A leucine on a loop of the target, a DUF3256 domain-containing protein from Prevotella, is the landmark of this site. A helical minibinder of 90 residues gathers side chains from its second and fourth helices around it. The structures and binding outcomes described here all come from computation, not from experiment.

Target sequence: MKKIFLILLVSFSLLPLNAQNMRQIWLEMPDSIVPYLNRSLRTELADYVTMGMKSEVMNALRDTTRIEKLTDDYILVQLSNATKLEIKSLDASTIVMVQTWCGPLAESKLSLFSNNWEAKPLNIDVSPIFVKPDTMSQQRYSELLDMANITMNEFQLSVKDNSLTIKYSVPLLSSTDKKEMQAILRQRKLNWNGTTFK

Starting binder: GVEEEVEELEELLEEVEEAETNEEYKEALKKLRKAFRKFIKENGGEAAMKFVMKNADVLAKLPADPDEPGETLLESLGAAARRVYRRSQQ

Backbone model:
């Protein structure tokens, strides 16, 4: 009876770290990653979430920063009107971070870290996929492909699983070309396999 | 070299500035966009950013699409240059 209770107590104390884990990851993020949002401000934001309050502060650039979502393994932060940050704990050794700038066309930076915020190599294929619709001529499709030598990638993490969505856009297009380009670009969904997203 | 290609881009930008009709503006833009895509591919994002910053005052005054004047050429060309520059820094 006592030994069974001890085993159960030890097992129970080892299980529930994910919610506190993402809070810890957030607080331990080096200030250099978002220099205008130091540890003191990150702590205030996280404390507001814990208290059930609106999580919002003014950052050092005089923009409003807010935590939009905080779970055991995921955080979504609106850093400013034009910038957002997502962090997810993928496994015991890997954090993924997505920084997105929301201009006329969104662009993201994807980074991997250890759980101690040490940079890890990033090895991911972000090549866009193009598909010609039946209603589009081959000549027009080829013209659009020629225009797409530069693409912008927006990354989105998932709250529910360890997937990564890549949405593509092409700069330097007229309004007409933009609509037709959207019709041939396909978003991608990649899954974490323990080493990379595939 | 790069100096000759920058001169070509500036001549195409002048054509956009000097366009007298909407049709002329669209045709000049088409040429400029094509040349700028080629310039980035051949010379990289840093060279493209230098071109954009050199011509920023002019580019900021010109719509990227004369039919939808919410975006300037500065924003349009700048986005493309920054994209390629950022990838070269990774």
């Amino acid at each position: 009876m006592k030994k069974i209770f001890l085993i159960l107590l030890v097992s129970f104390s080892l299980l529930p770290l994910n919610a506190q884990n993402m809070r810890q990851i957030w607080l331990e993020m080096p200030d250099s990653i978002v220099p205008y949002l130091n540890r003191s401000l990150r702590t205030e934001l996280a404390d507001y979430v814990t208290m059930g309050m609106k999580s919002e502060v003014m950052n050092a650039l005089r923009d409003t920063t807010r935590i939009e979502k905080l779970t055991d393994d995921y955080i979504l932060v609106q850093l400013s009107n034009a910038t957002k940050l997502e962090i997810k704990s993928l496994d015991a050794s890997t954090i993924v971070m997505v920084q997105t700038w929301c201009g006329p066309l969104a662009e993201s930076k994807l980074s991997l870290f250890s759980n101690n915020w040490e940079a890890k190599p990033l090895n991911i294929d972000v090549s866009p996929i193009f598909v010609k619709p039946d209603t589009m001529s081959q000549q027009r499709y080829s013209e659009l492909l020629d225009m797409a030598n530069i693409t912008m990638n927006e990354f989105q993490l998932s709250v529910k699983d360890n997937s990564l969505t890549i949405k593509y856009s092409v700069p330097l297009l007229s309004s007409t070309d933009k609509k037709e380009m959207q019709a041939i670009l396909r978003q991608r969904k990649l899954n974490w396999n323990g080493t990379t997203f595939k | 070299g790069v100096e000759e290609e920058v001169e070509e881009l500036e001549e195409l930008l002048e054509e956009v500035e000097e366009a007298e009709t909407n049709e002329e503006y669209k045709e000049a833009l088409k040429k400029l966009r094509k040349a700028f895509r080629k310039f980035i591919k051949e010379n990289g994002g840093e060279a493209a950013m230098k071109f954009v910053m050199k011509n920023a005052d002019v580019l900021a005054k010109l719509p990227a699409d004369p039919d939808e004047p919410g975006e300037t050429l500065l924003e349009s060309l700048g986005a493309a240059a920054r994209r390629v520059y950022r990838r070269s820094q990774q």

That leucine, target L172, meets binder F36, R37, L77 and A80 in the starting design. Nearby, binder I40 and V84 rest against target I150, and binder R83 forms a salt bridge with target E107.

## Mutant 1: V84R

V84R puts a long, charged side chain on the binder's helix 4, where valine lies against target I150. Computed binding goes down, and the starting design remains the running best. The mutant has no reliable pose, possibly because arginine is a poor partner for the nonpolar isoleucine.

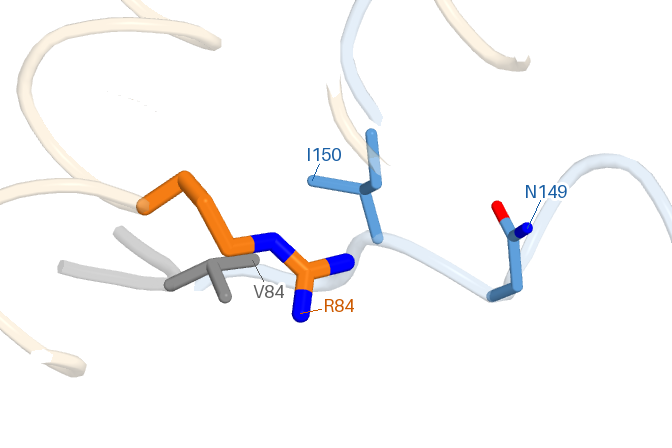
V84R is shown with the old side chain in gray, the new one in orange, and target N149 and I150 in blue. The close-ups each come from a single predicted structure, whose polar contacts are dashed; the discussion ignores those that don't recur across predictions.

## Mutant 2: A80V

A80V enlarges a helix 4 alanine that touches target P171 and L172. The substitution is computed to be favorable and joins the running best.

Valine keeps the same partners, and its extra methyl groups probably fill the nonpolar space beside them better. The pose also shifts, so the benefit may not be purely local. Binder R87 gains a salt bridge to target E107 and a hydrogen bond to the T151 backbone, and binder K41 reaches target N149. Binder R37 stops packing against target M147 and L172, and binder D65 loses its bond to the target's S175 backbone.

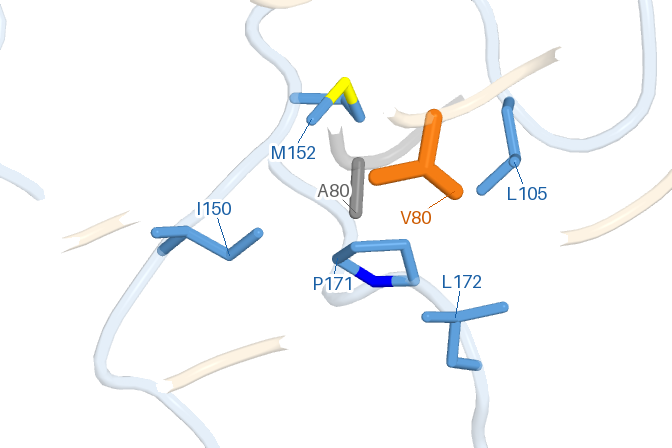
A80V is shown with target L105, I150, M152, P171 and L172.

## Mutant 3: S76L+R87P

S76L+R87P alters helix 4 at a serine that grazes target L172 and at the arginine that now bonds to target E107 and T151. Computed binding drops, and neither substitution is kept. No dependable pose emerges. Proline cannot make arginine's bonds and tends to disrupt helices, which makes it a plausible cause, but its effect cannot be separated from the leucine's.

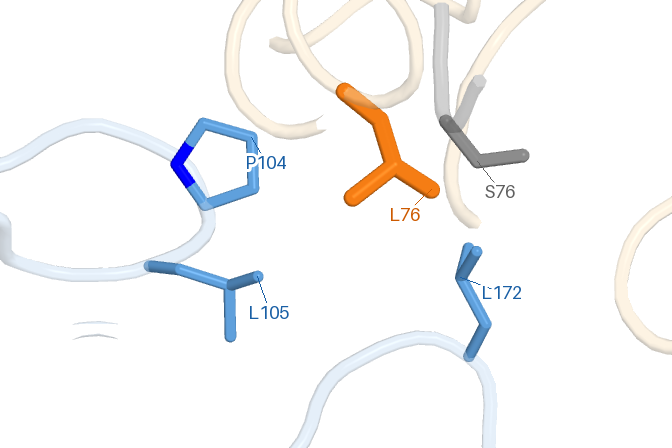
S76L is shown with target P104, L105 and L172.

## Mutant 4: F36Y+R37D

On helix 2, F36Y+R37D replaces a phenylalanine lying against target L172 and an arginine that hydrogen-bonds to the backbone of target M147 and L172. The pair is computed to be strongly unfavorable and is dropped. The binder's placement becomes uncertain. Aspartate cannot donate hydrogen bonds as arginine does, and tyrosine adds a hydroxyl near a nonpolar contact, so either could contribute.

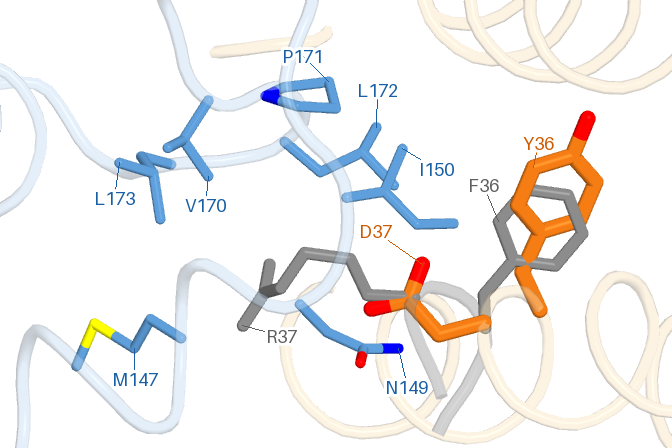
F36Y+R37D is shown with target residues including M147, I150 and L172.

## Mutant 5: S76N

S76N changes only the binder serine at the edge of target L172. Computed binding is about the same, so serine stays. Asparagine also just brushes L172, suggesting that this position has room for another small, neutral, polar residue.

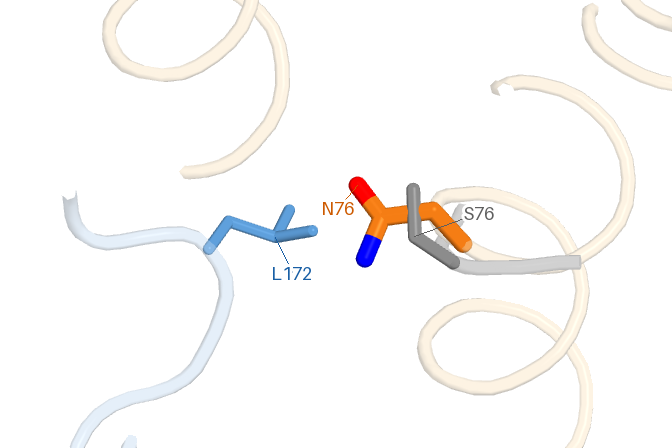
S76N is shown beside target L172.

## Mutant 6: R37E

R37E reverses the charge of the binder arginine that bonds to the target backbone at M147 and L172. Computed binding falls sharply, and arginine is retained. There is no trustworthy pose to inspect, but backbone carbonyls need a hydrogen-bond donor, and glutamate offers only acceptors. The same reasoning could apply to the aspartate in F36Y+R37D.

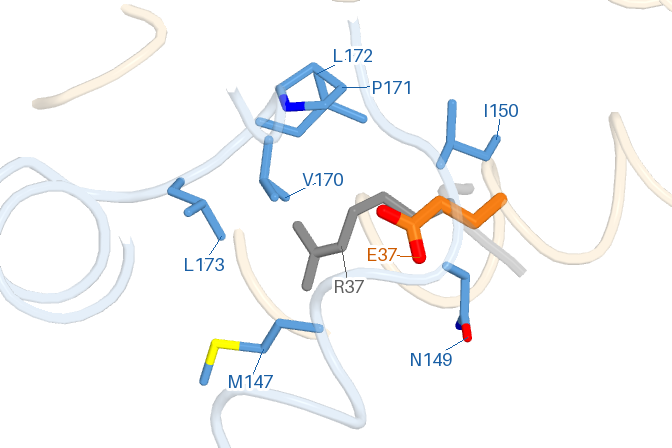
R37E is shown with target residues including M147, P171 and L172.

## Mutant 7: S76D

S76D places an acid where the binder's serine lightly touches target L172. It is computed to be unfavorable and is set aside. The mutant cannot be placed with confidence. Since the similarly sized asparagine is tolerated, the likely problem is negative charge beside a nonpolar surface.

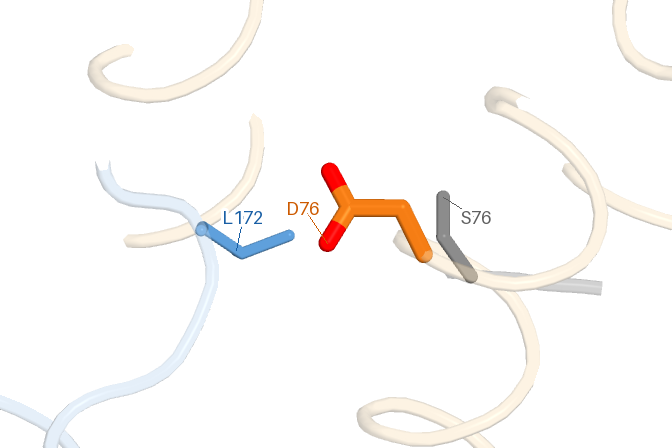
S76D is shown next to target L172.

## Mutant 8: R83K

R83K keeps a positive charge on helix 4, where arginine in the running best lies against target E107 and M152 and bonds to the L105 backbone. Computed binding hardly moves, and the running best stands.

Lysine contacts target E107, T151 and M152, with a salt bridge to E107 and a bond to the T151 backbone. In a shifted pose, binder E71 reaches target P104 and binder V80 reaches target I150, while binder R37, I40 and K41 give up contacts. These gains and losses may roughly cancel.

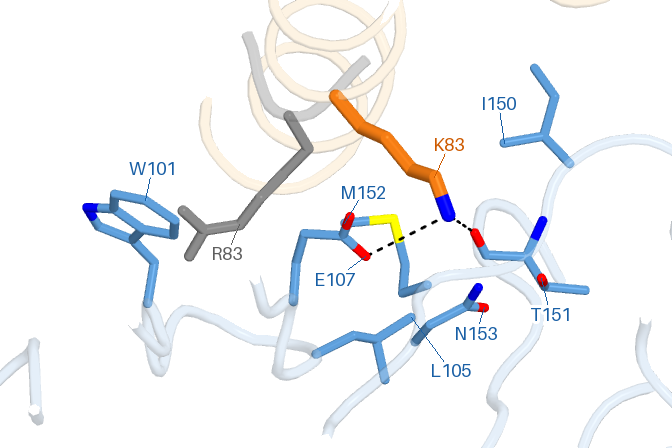
R83K is shown with target residues including L105, E107, T151 and M152.

## Mutant 9: E27K

E27K reverses a charge on helix 2 at a position with no lasting target contact. Computed binding goes down, so glutamate stays. Lysine makes no lasting contact either, and the interface does not explain the result.

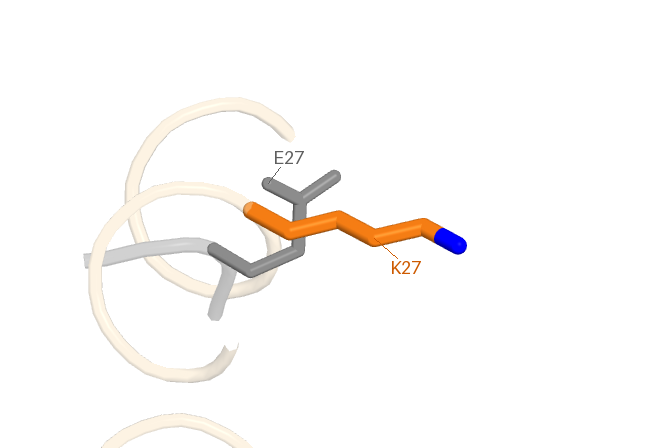
E27K is shown with no target residue near enough to draw.

## Mutant 10: R83V

R83V puts a short, branched residue in place of the binder arginine that touches target E107, M152 and the L105 backbone. Computed binding goes up, and the running best now carries A80V+R83V.

Valine still meets E107 and M152, without the backbone bond. Binder V80 and V84 settle against target I150 and binder E71 against target P104, although the links to target M147 and N149 are lost. A compact side chain may let helix 4 seat more snugly.

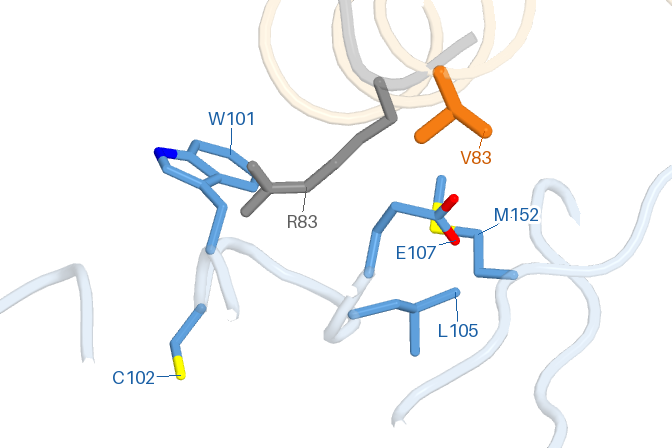
R83V is shown with target W101, C102, L105, E107 and M152.

## Mutant 11: A79G+R82W

A79G+R82W changes a helix 4 alanine that skims target P104 and M152, along with an arginine that has no steady partner on the target. Together they are computed to be favorable, and both are carried forward. G79 only grazes M152, while binder W82 rests against target W101. The new aromatic contact is a plausible reason, but neither substitution is tested alone.

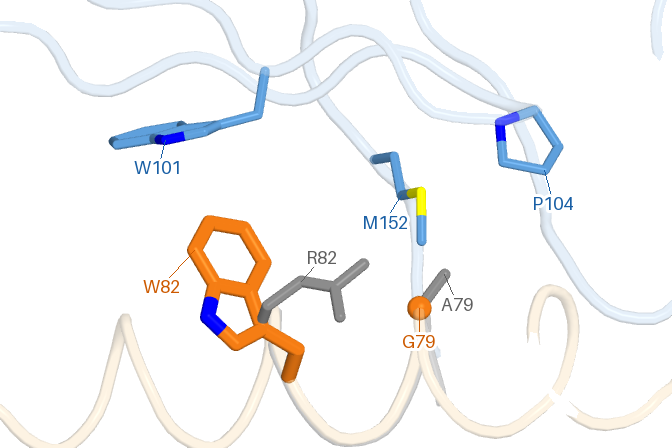
A79G+R82W is shown with target W101, P104 and M152.

## Mutant 12: V83L

V83L lengthens the binder side chain that sits against target E107 and M152. The result is a large fall in computed binding, and valine is kept.

Leucine holds those partners and adds target W101, but the contacts with target I150 and P104 that came with valine disappear. Its branched end may prop the helix away from the surface, whereas the longer arginine and lysine can bend aside. Those residues were assessed before A79G+R82W, however, so the comparison is imperfect.

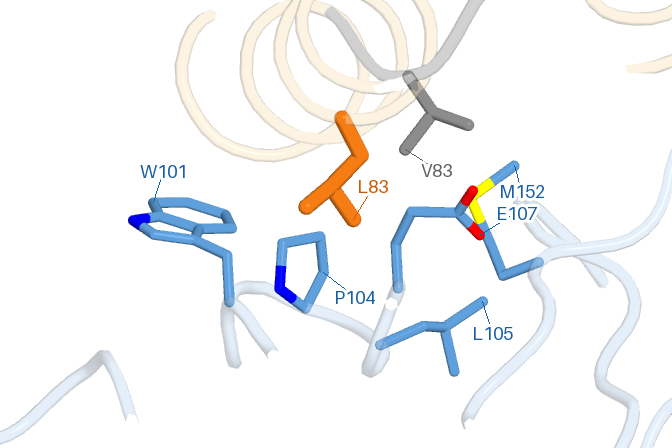
V83L is shown with target W101, P104, L105, E107 and M152.

## Mutant 13: V2I+R33K

V2I+R33K replaces a helix 1 valine with no regular target contact and a helix 2 arginine that now leans on target L172. The combination is computed to be highly unfavorable and is not kept. Binder K33 still touches L172, and I2 gains no steady partner. The contacts neither explain the loss nor show which substitution causes it.

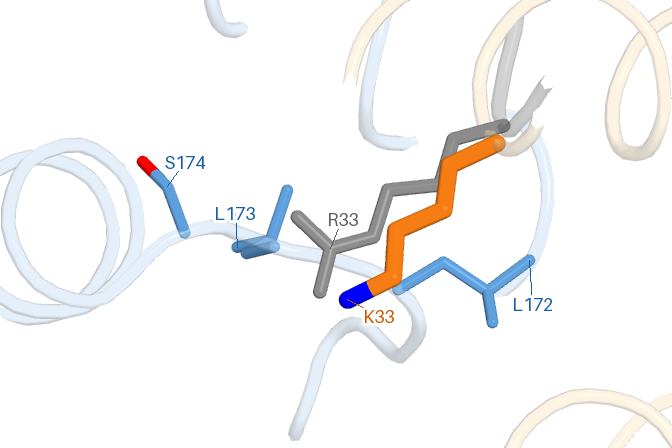
R33K is shown with target L172, L173 and S174.

## Mutant 14: R87H

R87H replaces the binder arginine that forms a salt bridge with target E107 and bonds to the T151 backbone. Computed binding declines, leaving the running best unchanged.

In a shifted pose, histidine touches target W101, E107 and K109 and hydrogen-bonds to E107. Other contacts form too, but binder V80 and V84 leave target I150, and binder E71 leaves target P104. The shorter, mostly neutral histidine apparently cannot make up for the lost salt bridge and packing.

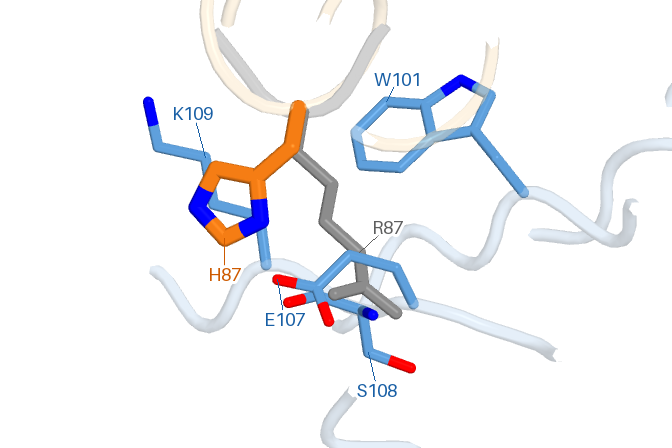
R87H is shown with target W101, E107, S108 and K109, with the old binder laid onto the new pose.

## Mutant 15: F36G

F36G removes the helix 2 ring that lies against target L172. This is computed to be unfavorable, and phenylalanine stays. Glycine scarcely reaches L172, binder V80 and V84 lose target I150, and binder R86 loses a salt bridge to target E107. Reduced nonpolar cover and a more flexible helix may both contribute.

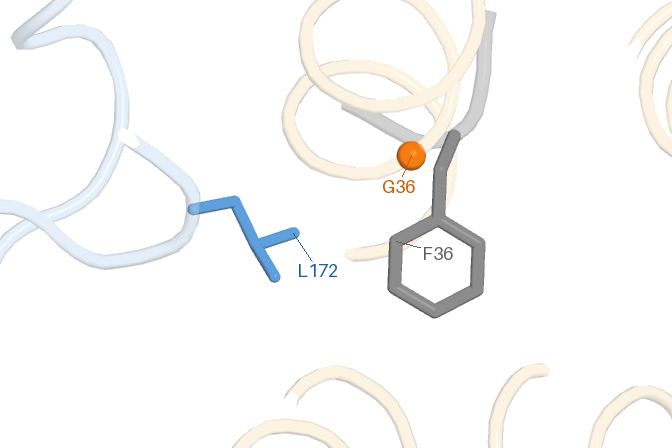
F36G is shown beside target L172.

## Mutant 16: G79W

G79W puts a large aromatic residue where the binder's glycine makes only glancing contact with target M152. Computed binding rises, making this mutant the running best. Tryptophan spreads across target W101, G103 and P104 and hydrogen-bonds to the L105 backbone. Engaging this stretch seems to outweigh the lost contact between binder V84 and target I150.

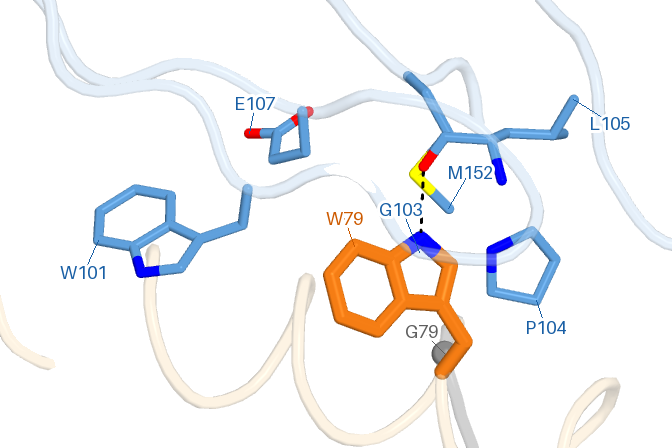
G79W is shown with target residues including W101, G103, P104 and L105.

## Mutant 17: W79Q

W79Q exchanges that tryptophan, which spans target W101, G103, P104 and the L105 backbone, for a flexible amide. Computed binding holds about level, and tryptophan remains. Glutamine touches target G103, P104, L105 and M152 and keeps the backbone bond, while binder V84 regains target I150. Reaching the loop and bonding to it probably matter more than having a ring.

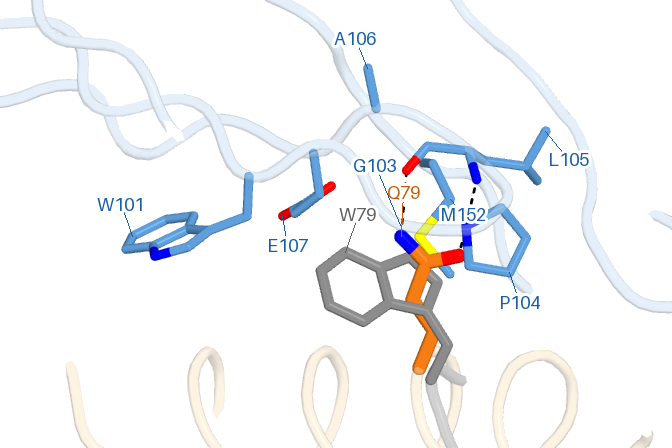
W79Q is shown with target residues including G103, P104, L105 and M152.

## Mutant 18: R33Q

R33Q removes the charge from the helix 2 residue that leans on target L172. There is little change in computed binding, so arginine is kept. Glutamine makes the same contact, suggesting that positive charge is dispensable here. The loss with V2I+R33K remains unexplained.

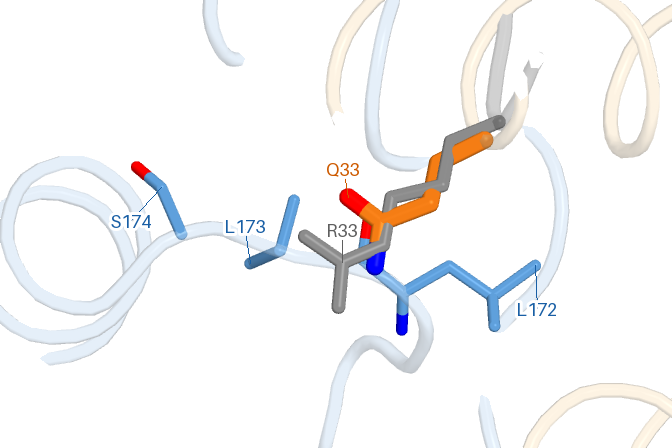
R33Q is shown with target L172, L173 and S174.

## What the predictions favor

The best design overall is mutant 16, which differs from the start by A79W+A80V+R82W+R83V. Its computed binding is far above that of the starting design, and its interface is predicted with confidence.

Final binder: GVEEEVEELEELLEEVEEAETNEEYKEALKKLRKAFRKFIKENGGEAAMKFVMKNADVLAKLPADPDEPGETLLESLGWVAWVVYRRSQQ

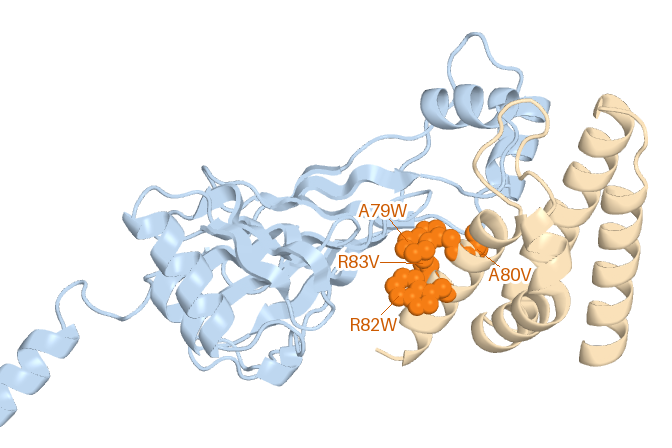
The final complex is shown with the target in pale blue, the binder in pale orange, and side chains that differ from the start as orange spheres.

The predictions favor nonpolar cover over target L172 and I150. Binder R33, F36, L77 and V80 surround L172, while I40 and V80 meet I150. Position 36 does better with its ring than without it, and valine is the preferred residue among those tried at 80 and 83. Toward target W101 and the adjoining loop, they favor a side chain at binder position 79 that can reach and hydrogen-bond to the target's L105 backbone, either tryptophan or glutamine. Binder W82 adds aromatic contact there, though its separate value is untested.

Around this core, the predictions favor arginine at binder position 37, bonding to the target's L172 backbone, and at 87, engaging target E107 and the T151 backbone. Neutral polar residues are tolerated at binder positions 33 and 76. The changes to avoid, as computed, are acids at 37 or 76, arginine at 84, histidine at 87 and leucine at 83, where even a modest increase over valine is costly. E27K and V2I+R33K also lower computed binding, so a substitution that leaves the contacts intact still needs checking.